# Substitutions in a minibinder against a HutD family protein

Target, a HutD family protein from Actinomycetes: MLIPSEITPVPWRNGAGTTRELAADTDPAGETRWRISVADLLEDAPFSAFPGIDRLFTALGPLRLTINGTVKDLDRGDQIRFAGEDTVSVTLDQPTRALNVMTRRGLYRAEVVLRSPAADSAENAVASIDLDGQIADVFLTALA

Starting binder, 93 residues: MEEEEEMEVTEEEFYEIVARVNEEVERRGFELLSTIIQYAGSESEYGRLVIKIILRFRRRDEGGREEDVEVTFELYERRDGTYRLVIRTRRRR

Structure prediction before any mutation:
Amino acid sequence: MLIPSEITPVPWRNGAGTTRELAADTDPAGETRWRISVADLLEDAPFSAFPGIDRLFTALGPLRLTINGTVKDLDRGDQIRFAGEDTVSVTLDQPTRALNVMTRRGLYRAEVVLRSPAADSAENAVASIDLDGQIADVFLTALA
Amino acid sequence: MEEEEEMEVTEEEFYEIVARVNEEVERRGFELLSTIIQYAGSESEYGRLVIKIILRFRRRDEGGREEDVEVTFELYERRDGTYRLVIRTRRRR
């Protein structure tokens, strides 16, 4: 069980949020295969680009994403997939959080399942994250 | 087959042990395929999990068959400020 509240957040350069890296897998060259993080979203801001990465974004509260000019309104538990190369920004009525799963394109399809702590979890989750009384299970399915 | 070792370490000694084990496994002909790092975990009998590192290796034998080795390092911080390292090794053929 990973506990984001026990990790020191790293502020974004623009000051609009923070990131807590929870888990990552790297190849021998030090390049990311997958990465799991929780972001604090404090102000409206653009997202950084991550070439060659697919993203699965899970909202942990109400927020608006603009992805390549297309607006998507999300509530807690809503998920959206986008490419790390996409131009993405967030618009907020109030501070919130998001769970991010990033995968190297072509290696994995990521899935996130939110459950109560009392529910049984699948043993094949690569990580389970304590989100203040809700658990997020992360699954990675190999492609090819 | 799984083997387990437990020892008291400093934080610096932890990273030195991880590097040394990686080198020894590679010296035996294994190729490192992945390094998985997990930060901060649940409390356990060993203390509060600070970091978990998983090294995954593969070696091809004479018949072209693959042998996998996984080494897991768990660093726990105890209430008295000391650190406990648990090392687990799994082999699969």

The site centred on the target strand from E21 to T26. Binder strand 2 paired with it through backbone hydrogen bonds, and the following loop reached the target's N-terminus. All structures and outcomes here were computed, not measured. Each mutant was compared with the parent sequence, the best design up to that point.

## T35->D/I36->L

Binder T35 paired with the backbone of target T26, and I36 packed against target D25 and W34. T35->D/I36->L was predicted to make a far poorer binder. No reliable complex emerged. Aspartate favors strands less than threonine and may have disturbed the pairing, although its effect was not isolated.

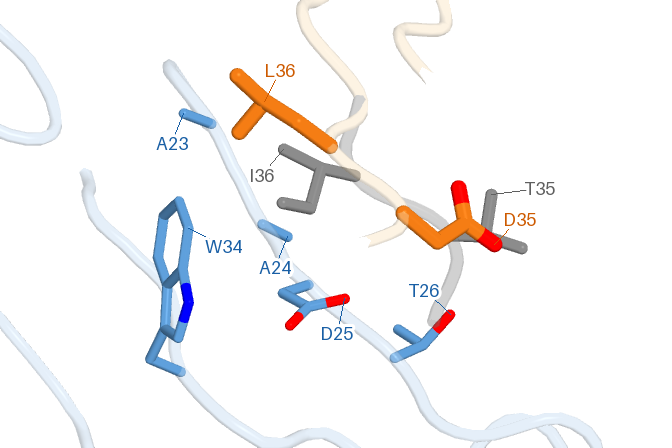
T35->D/I36->L near target D25, T26 and W34, with old side chains gray, new ones orange and target residues blue. In every panel, a dashed line is a polar contact in that particular model; the text goes by what most predictions agree on, which may be fewer bonds.

## L33->Y/R48->K

Binder L33 made a backbone hydrogen bond to target R33, while R48 grazed target E6. With L33->Y/R48->K, modelled binding held about steady. Y33 kept the bond and K48 formed a salt bridge with target E6, without evident net benefit. The parent sequence was retained.

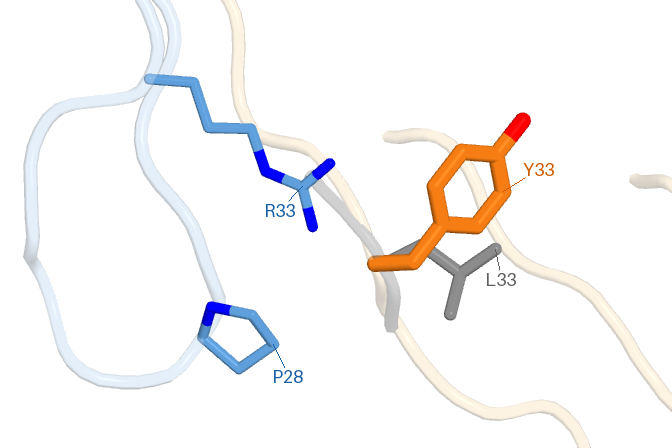
L33->Y beside target P28 and R33.

## I37->T

Binder I37 paired with the backbone of target A24. I37->T was expected to raise affinity and was carried forward. The pairing persisted, and T35 gained a backbone hydrogen bond to target T26, although S42 lost its pairing with target M1. Threonine may have preserved the strand's shape while exposing less hydrophobic surface.

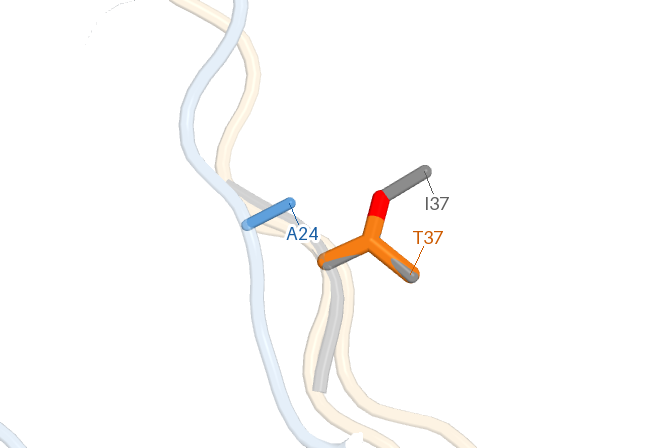
I37->T beside target A24.

## S34->T/A40->M/S42->G

Binder S34 lay loosely against target D25, T26 and R33, A40 against target M1 and L2, and S42 against target M1 and I3. S34->T/A40->M/S42->G gave a poorer predicted binder. T34 hydrogen-bonded to target D25 and R33, M40 packed against target L2, and G42 made a backbone hydrogen bond to target E6. These added contacts did not explain the decline.

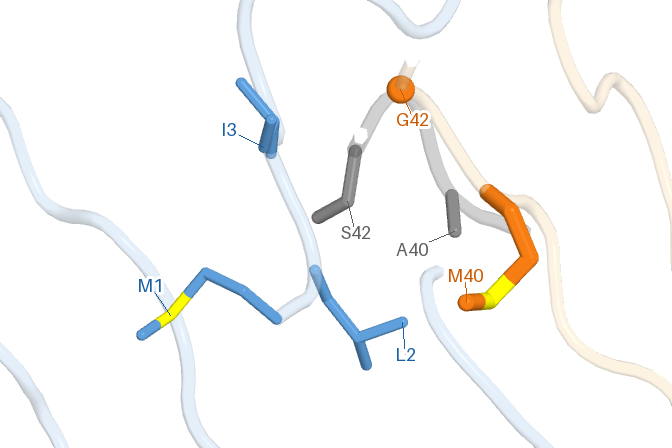
A40->M/S42->G near target M1, L2 and I3.

## I36->F/Y39->P

Binder I36 contacted target D25 and W34, while Y39 packed against target I7 and E21 and paired with L22. With I36->F/Y39->P, modelled binding was much looser. F36 contacted target A23 and W34, and Q38 settled against target L2, but P39 only brushed the tyrosine's former partners. Proline lacks a backbone NH, so broken strand pairing was a likely contributor.

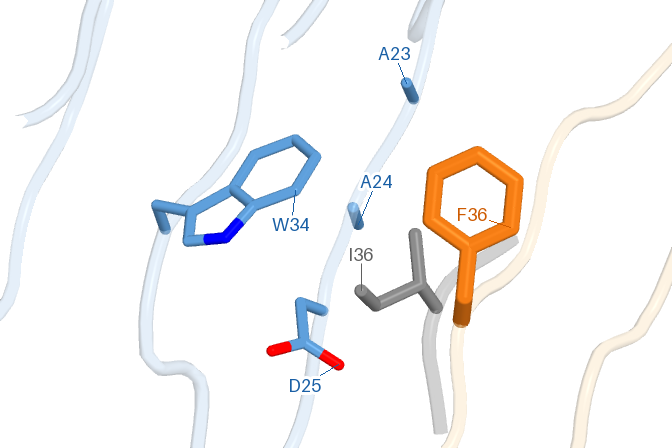
I36->F near target A23, D25 and W34.

## Q38->F/R91->S/R92->S

Binder Q38 only skimmed target L2, L22, A23 and V126, and neither R91 nor R92 had a persistent target contact. Q38->F/R91->S/R92->S was expected to raise affinity greatly, and all three substitutions were carried forward. F38 packed against target L2, A23 and W34, while A40 and S42 gained backbone pairing with target I3 and M1, respectively. The serines made no lasting contact. The ring plausibly filled a hydrophobic patch, though this mutant did not isolate its contribution.

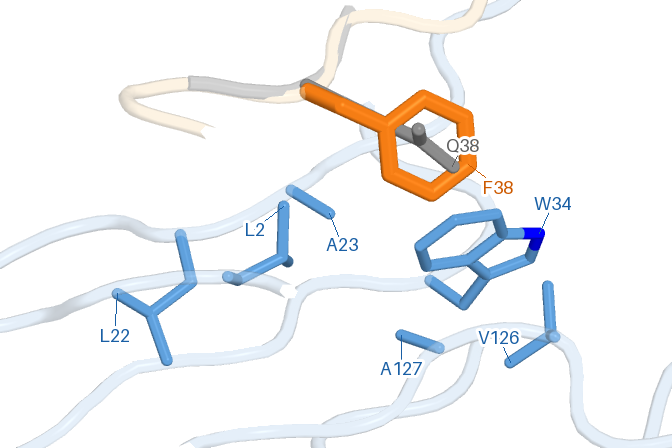
Q38->F among target L2, A23, W34 and V126.

## L32->D/I36->R/F38->M

Binder L32 grazed target P28, I36 contacted target D25 and W34, and F38 contacted target L2, A23 and W34. L32->D/I36->R/F38->M was predicted to leave a much poorer binder. D32 packed against target P28, and R36 formed a salt bridge with target D25 while still touching W34. M38 retained only target A23, so lost packing may have outweighed the new charge pair.

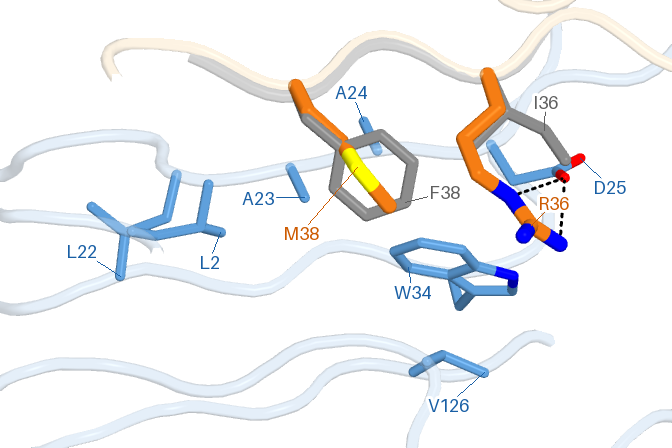
I36->R/F38->M near target L2, A23, D25 and W34.

## S34->D/F38->L

Binder S34 hydrogen-bonded to target D25, and F38 lay against target L2, A23 and W34. Introducing S34->D/F38->L loosened predicted binding sharply. D34 formed a salt bridge with target R33 but sat near the negative charge of D25, and L38 lost target W34. Repulsion, reduced packing or both could have been responsible.

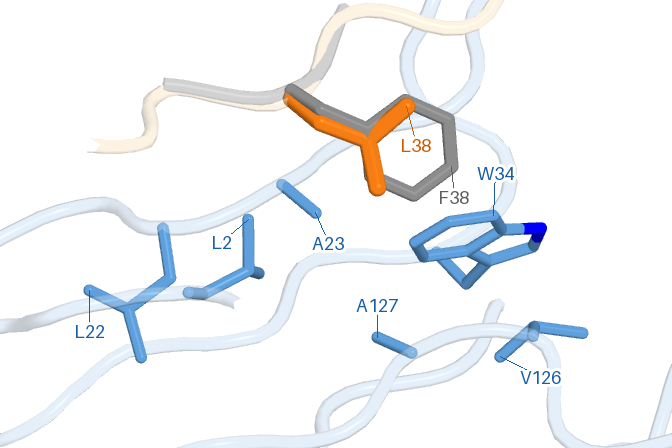
F38->L near target L2, A23 and W34.

## I36->F/Y39->E/G41->L

Binder I36 contacted target D25 and W34, Y39 packed against target I7, E21 and L22 while pairing with L22, and G41 skimmed target M1 to I3. I36->F/Y39->E/G41->L was expected to lower affinity severely. The complex could not be modelled with confidence. Glutamate near target E21, or a bulky residue replacing the loop glycine, may have interfered.

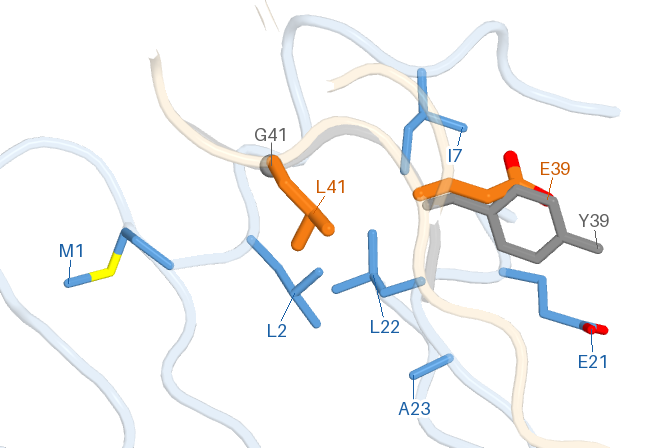
Y39->E/G41->L near target M1, L2, I7 and E21.

## L33->E/S34->Y/R48->Y

Binder L33 and S34 hydrogen-bonded to target R33 and D25, respectively, and R48 formed a salt bridge with target E6. L33->E/S34->Y/R48->Y made a far poorer predicted binder, with no dependable placement on the target. Crowding at position 34 and removal of the charge at 48 were possible causes.

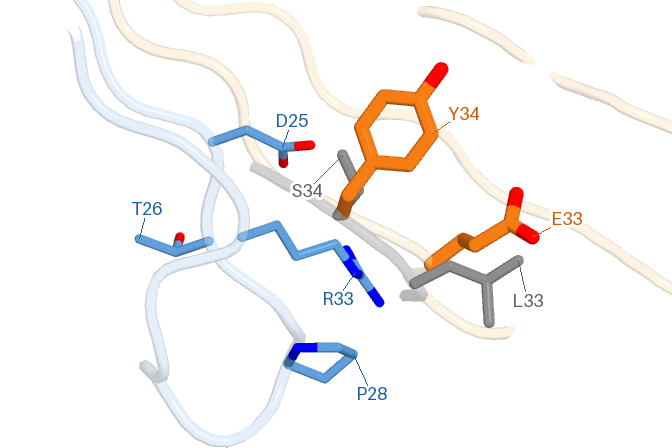
L33->E/S34->Y near target D25, P28 and R33.

## F38->N

Binder F38 packed against target L2, A23 and W34. With F38->N alone, computed binding was much looser. N38 kept only target L2. Binder A40 also lost its contacts with target I3 and E6, and S42 its pairing with target M1. This suggested that the ring both covered the hydrophobic patch and steadied the adjacent loop.

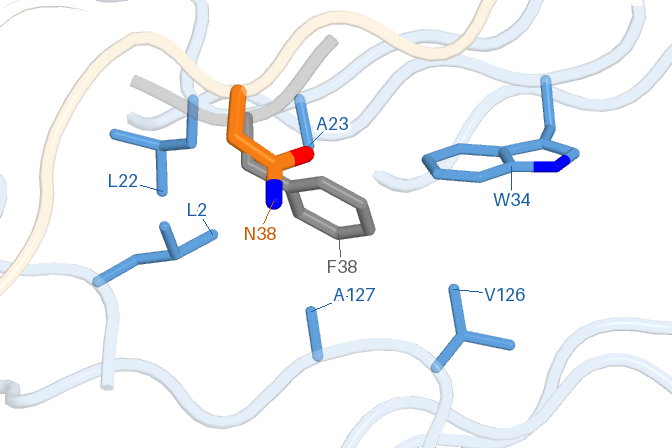
F38->N near target L2, A23 and W34.

## S34->K/I36->A/S42->A

Binder S34 hydrogen-bonded to target D25, I36 contacted target D25 and W34, and S42 paired with target M1. S34->K/I36->A/S42->A was expected to reduce affinity greatly, and no credible binding arrangement was found. Lysine may have fitted poorly near target R33, but the three effects could not be separated.

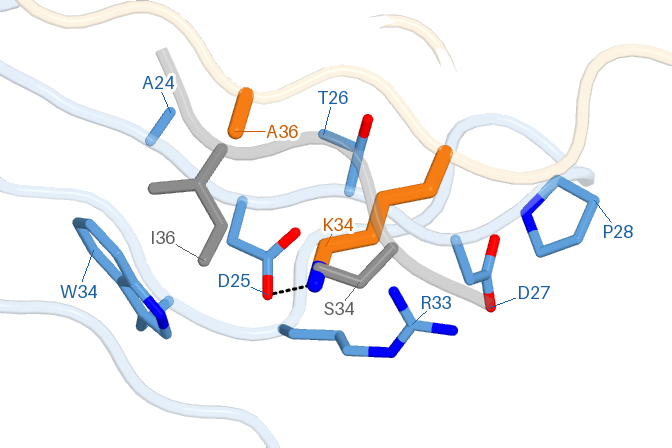
S34->K/I36->A near target D25, R33 and W34.

## T37->E

Binder T37 paired with the backbone of target A24. T37->E was predicted to give a poorer binder. The pairing survived, so the contacts offered no explanation. Glutamate's lower strand propensity, or its charge beside an acidic target strand, may have mattered.

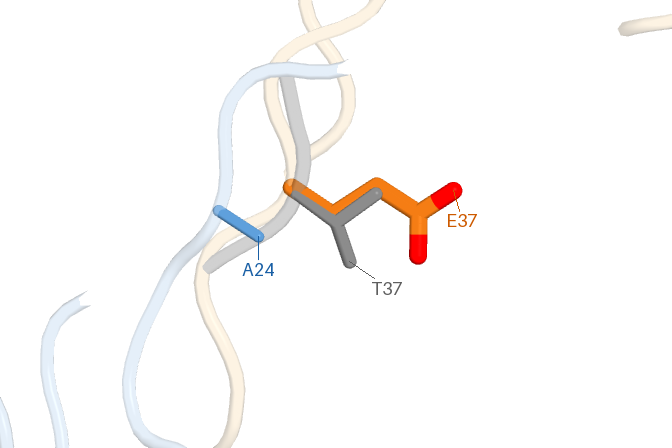
T37->E beside target A24.

## E26->R/L33->W

Binder E26, in helix 1, had no stable target contact, and L33 made a backbone hydrogen bond to target R33. E26->R/L33->W tightened modelled binding, and both substitutions were carried forward. W33 packed against target R33 in place of that bond, while R26 made no lasting contact. An indole against arginine could provide a cation–π interaction, although an indirect effect of R26 remained possible.

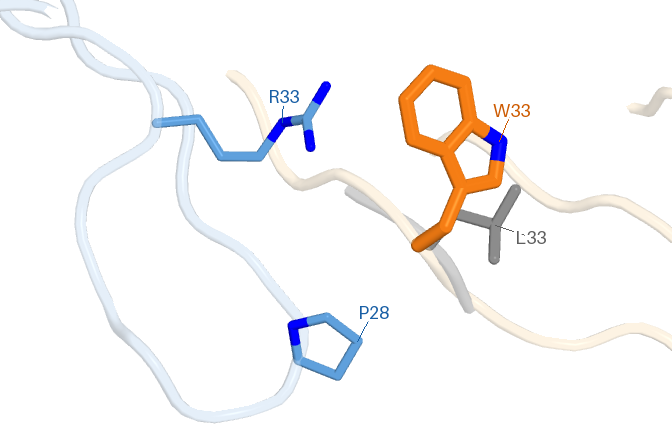
L33->W beside target P28 and R33.

## S34->T/A40->V

Binder S34 hydrogen-bonded to target D25, while A40 paired with target I3 and packed against E6 and I7. S34->T/A40->V was expected to lower affinity sharply. T34 bonded to target D25 and R33, but V40 lost the backbone pairing. Binder W33 traded its packing on target R33 for a backbone hydrogen bond, and S42 stopped packing against target I3. The branched side chains may have displaced both ends of the interface.

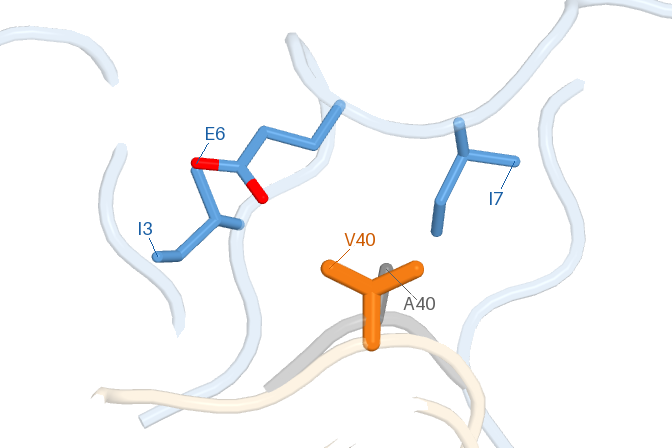
A40->V near target I3, E6 and I7.

## I36->S

Binder I36 packed against target D25 and W34. I36->S was predicted to leave the binder essentially unchanged, and the parent sequence stood. S36 hydrogen-bonded to target D25, binder R56 gained a salt bridge to the same residue, and W33 gained a backbone hydrogen bond to target R33. These polar contacts apparently offset the lost packing.

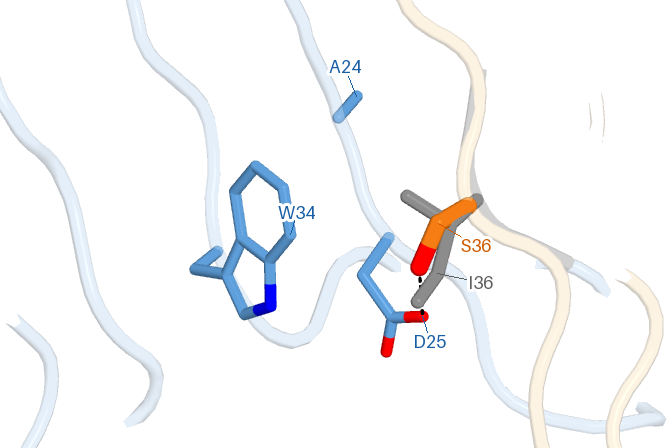
I36->S near target A24, D25 and W34.

## I36->V/F38->H/A40->V

Binder I36 contacted target D25 and W34, F38 contacted target L2, A23 and W34, and A40 contacted target I3, E6 and I7. With I36->V/F38->H/A40->V, predicted binding was far looser. Both valines preserved their positions' contacts, and W33 gained a backbone hydrogen bond to target R33. However, H38 lost target W34, and S42 no longer packed against target I3. The smaller, more polar ring probably contributed.

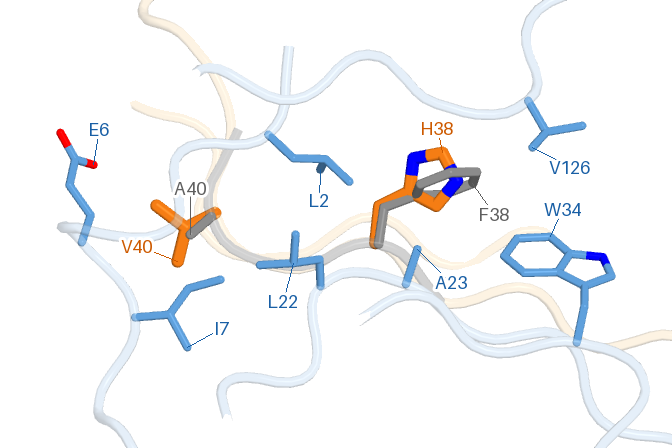
F38->H/A40->V near target L2, E6, I7, A23 and W34.

## The final design and the target's preferences

The best design carried E26->R/L33->W/I37->T/Q38->F/R91->S/R92->S. It was predicted to bind far better than the starting binder, through a confidently modelled interface.

Final binder: MEEEEEMEVTEEEFYEIVARVNEEVRRRGFELWSTITFYAGSESEYGRLVIKIILRFRRRDEGGREEDVEVTFELYERRDGTYRLVIRTRSSR

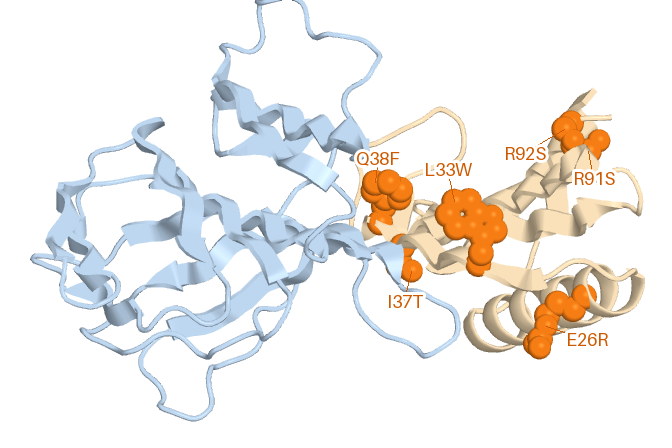
The final complex, with the target pale blue, the binder pale orange and side chains that differ from the start as orange spheres.

The predictions favored an intact strand pairing binder positions 35, 37 and 39 with target T26, A24 and L22. Threonine outperformed isoleucine and glutamate at 37. Phenylalanine at 38, spanning target L2, A23 and W34, was the clearest side-chain preference: every replacement lost W34 and fared far worse, though only asparagine was tested alone.

Position 36 accepted either isoleucine for packing or serine for hydrogen bonding to target D25. Evidence from combined substitutions favored tryptophan at 33 against target R33, serine at 34 beside target D25, and tyrosine at 39 against target I7, E21 and L22. It also favored keeping the small loop residues A40, G41 and S42 along the target's N-terminus.

The predictions argued against proline in the pairing strand, acidic residues along it, larger side chains at 34 or 40, and giving up the packing at 38 for extra polar contacts.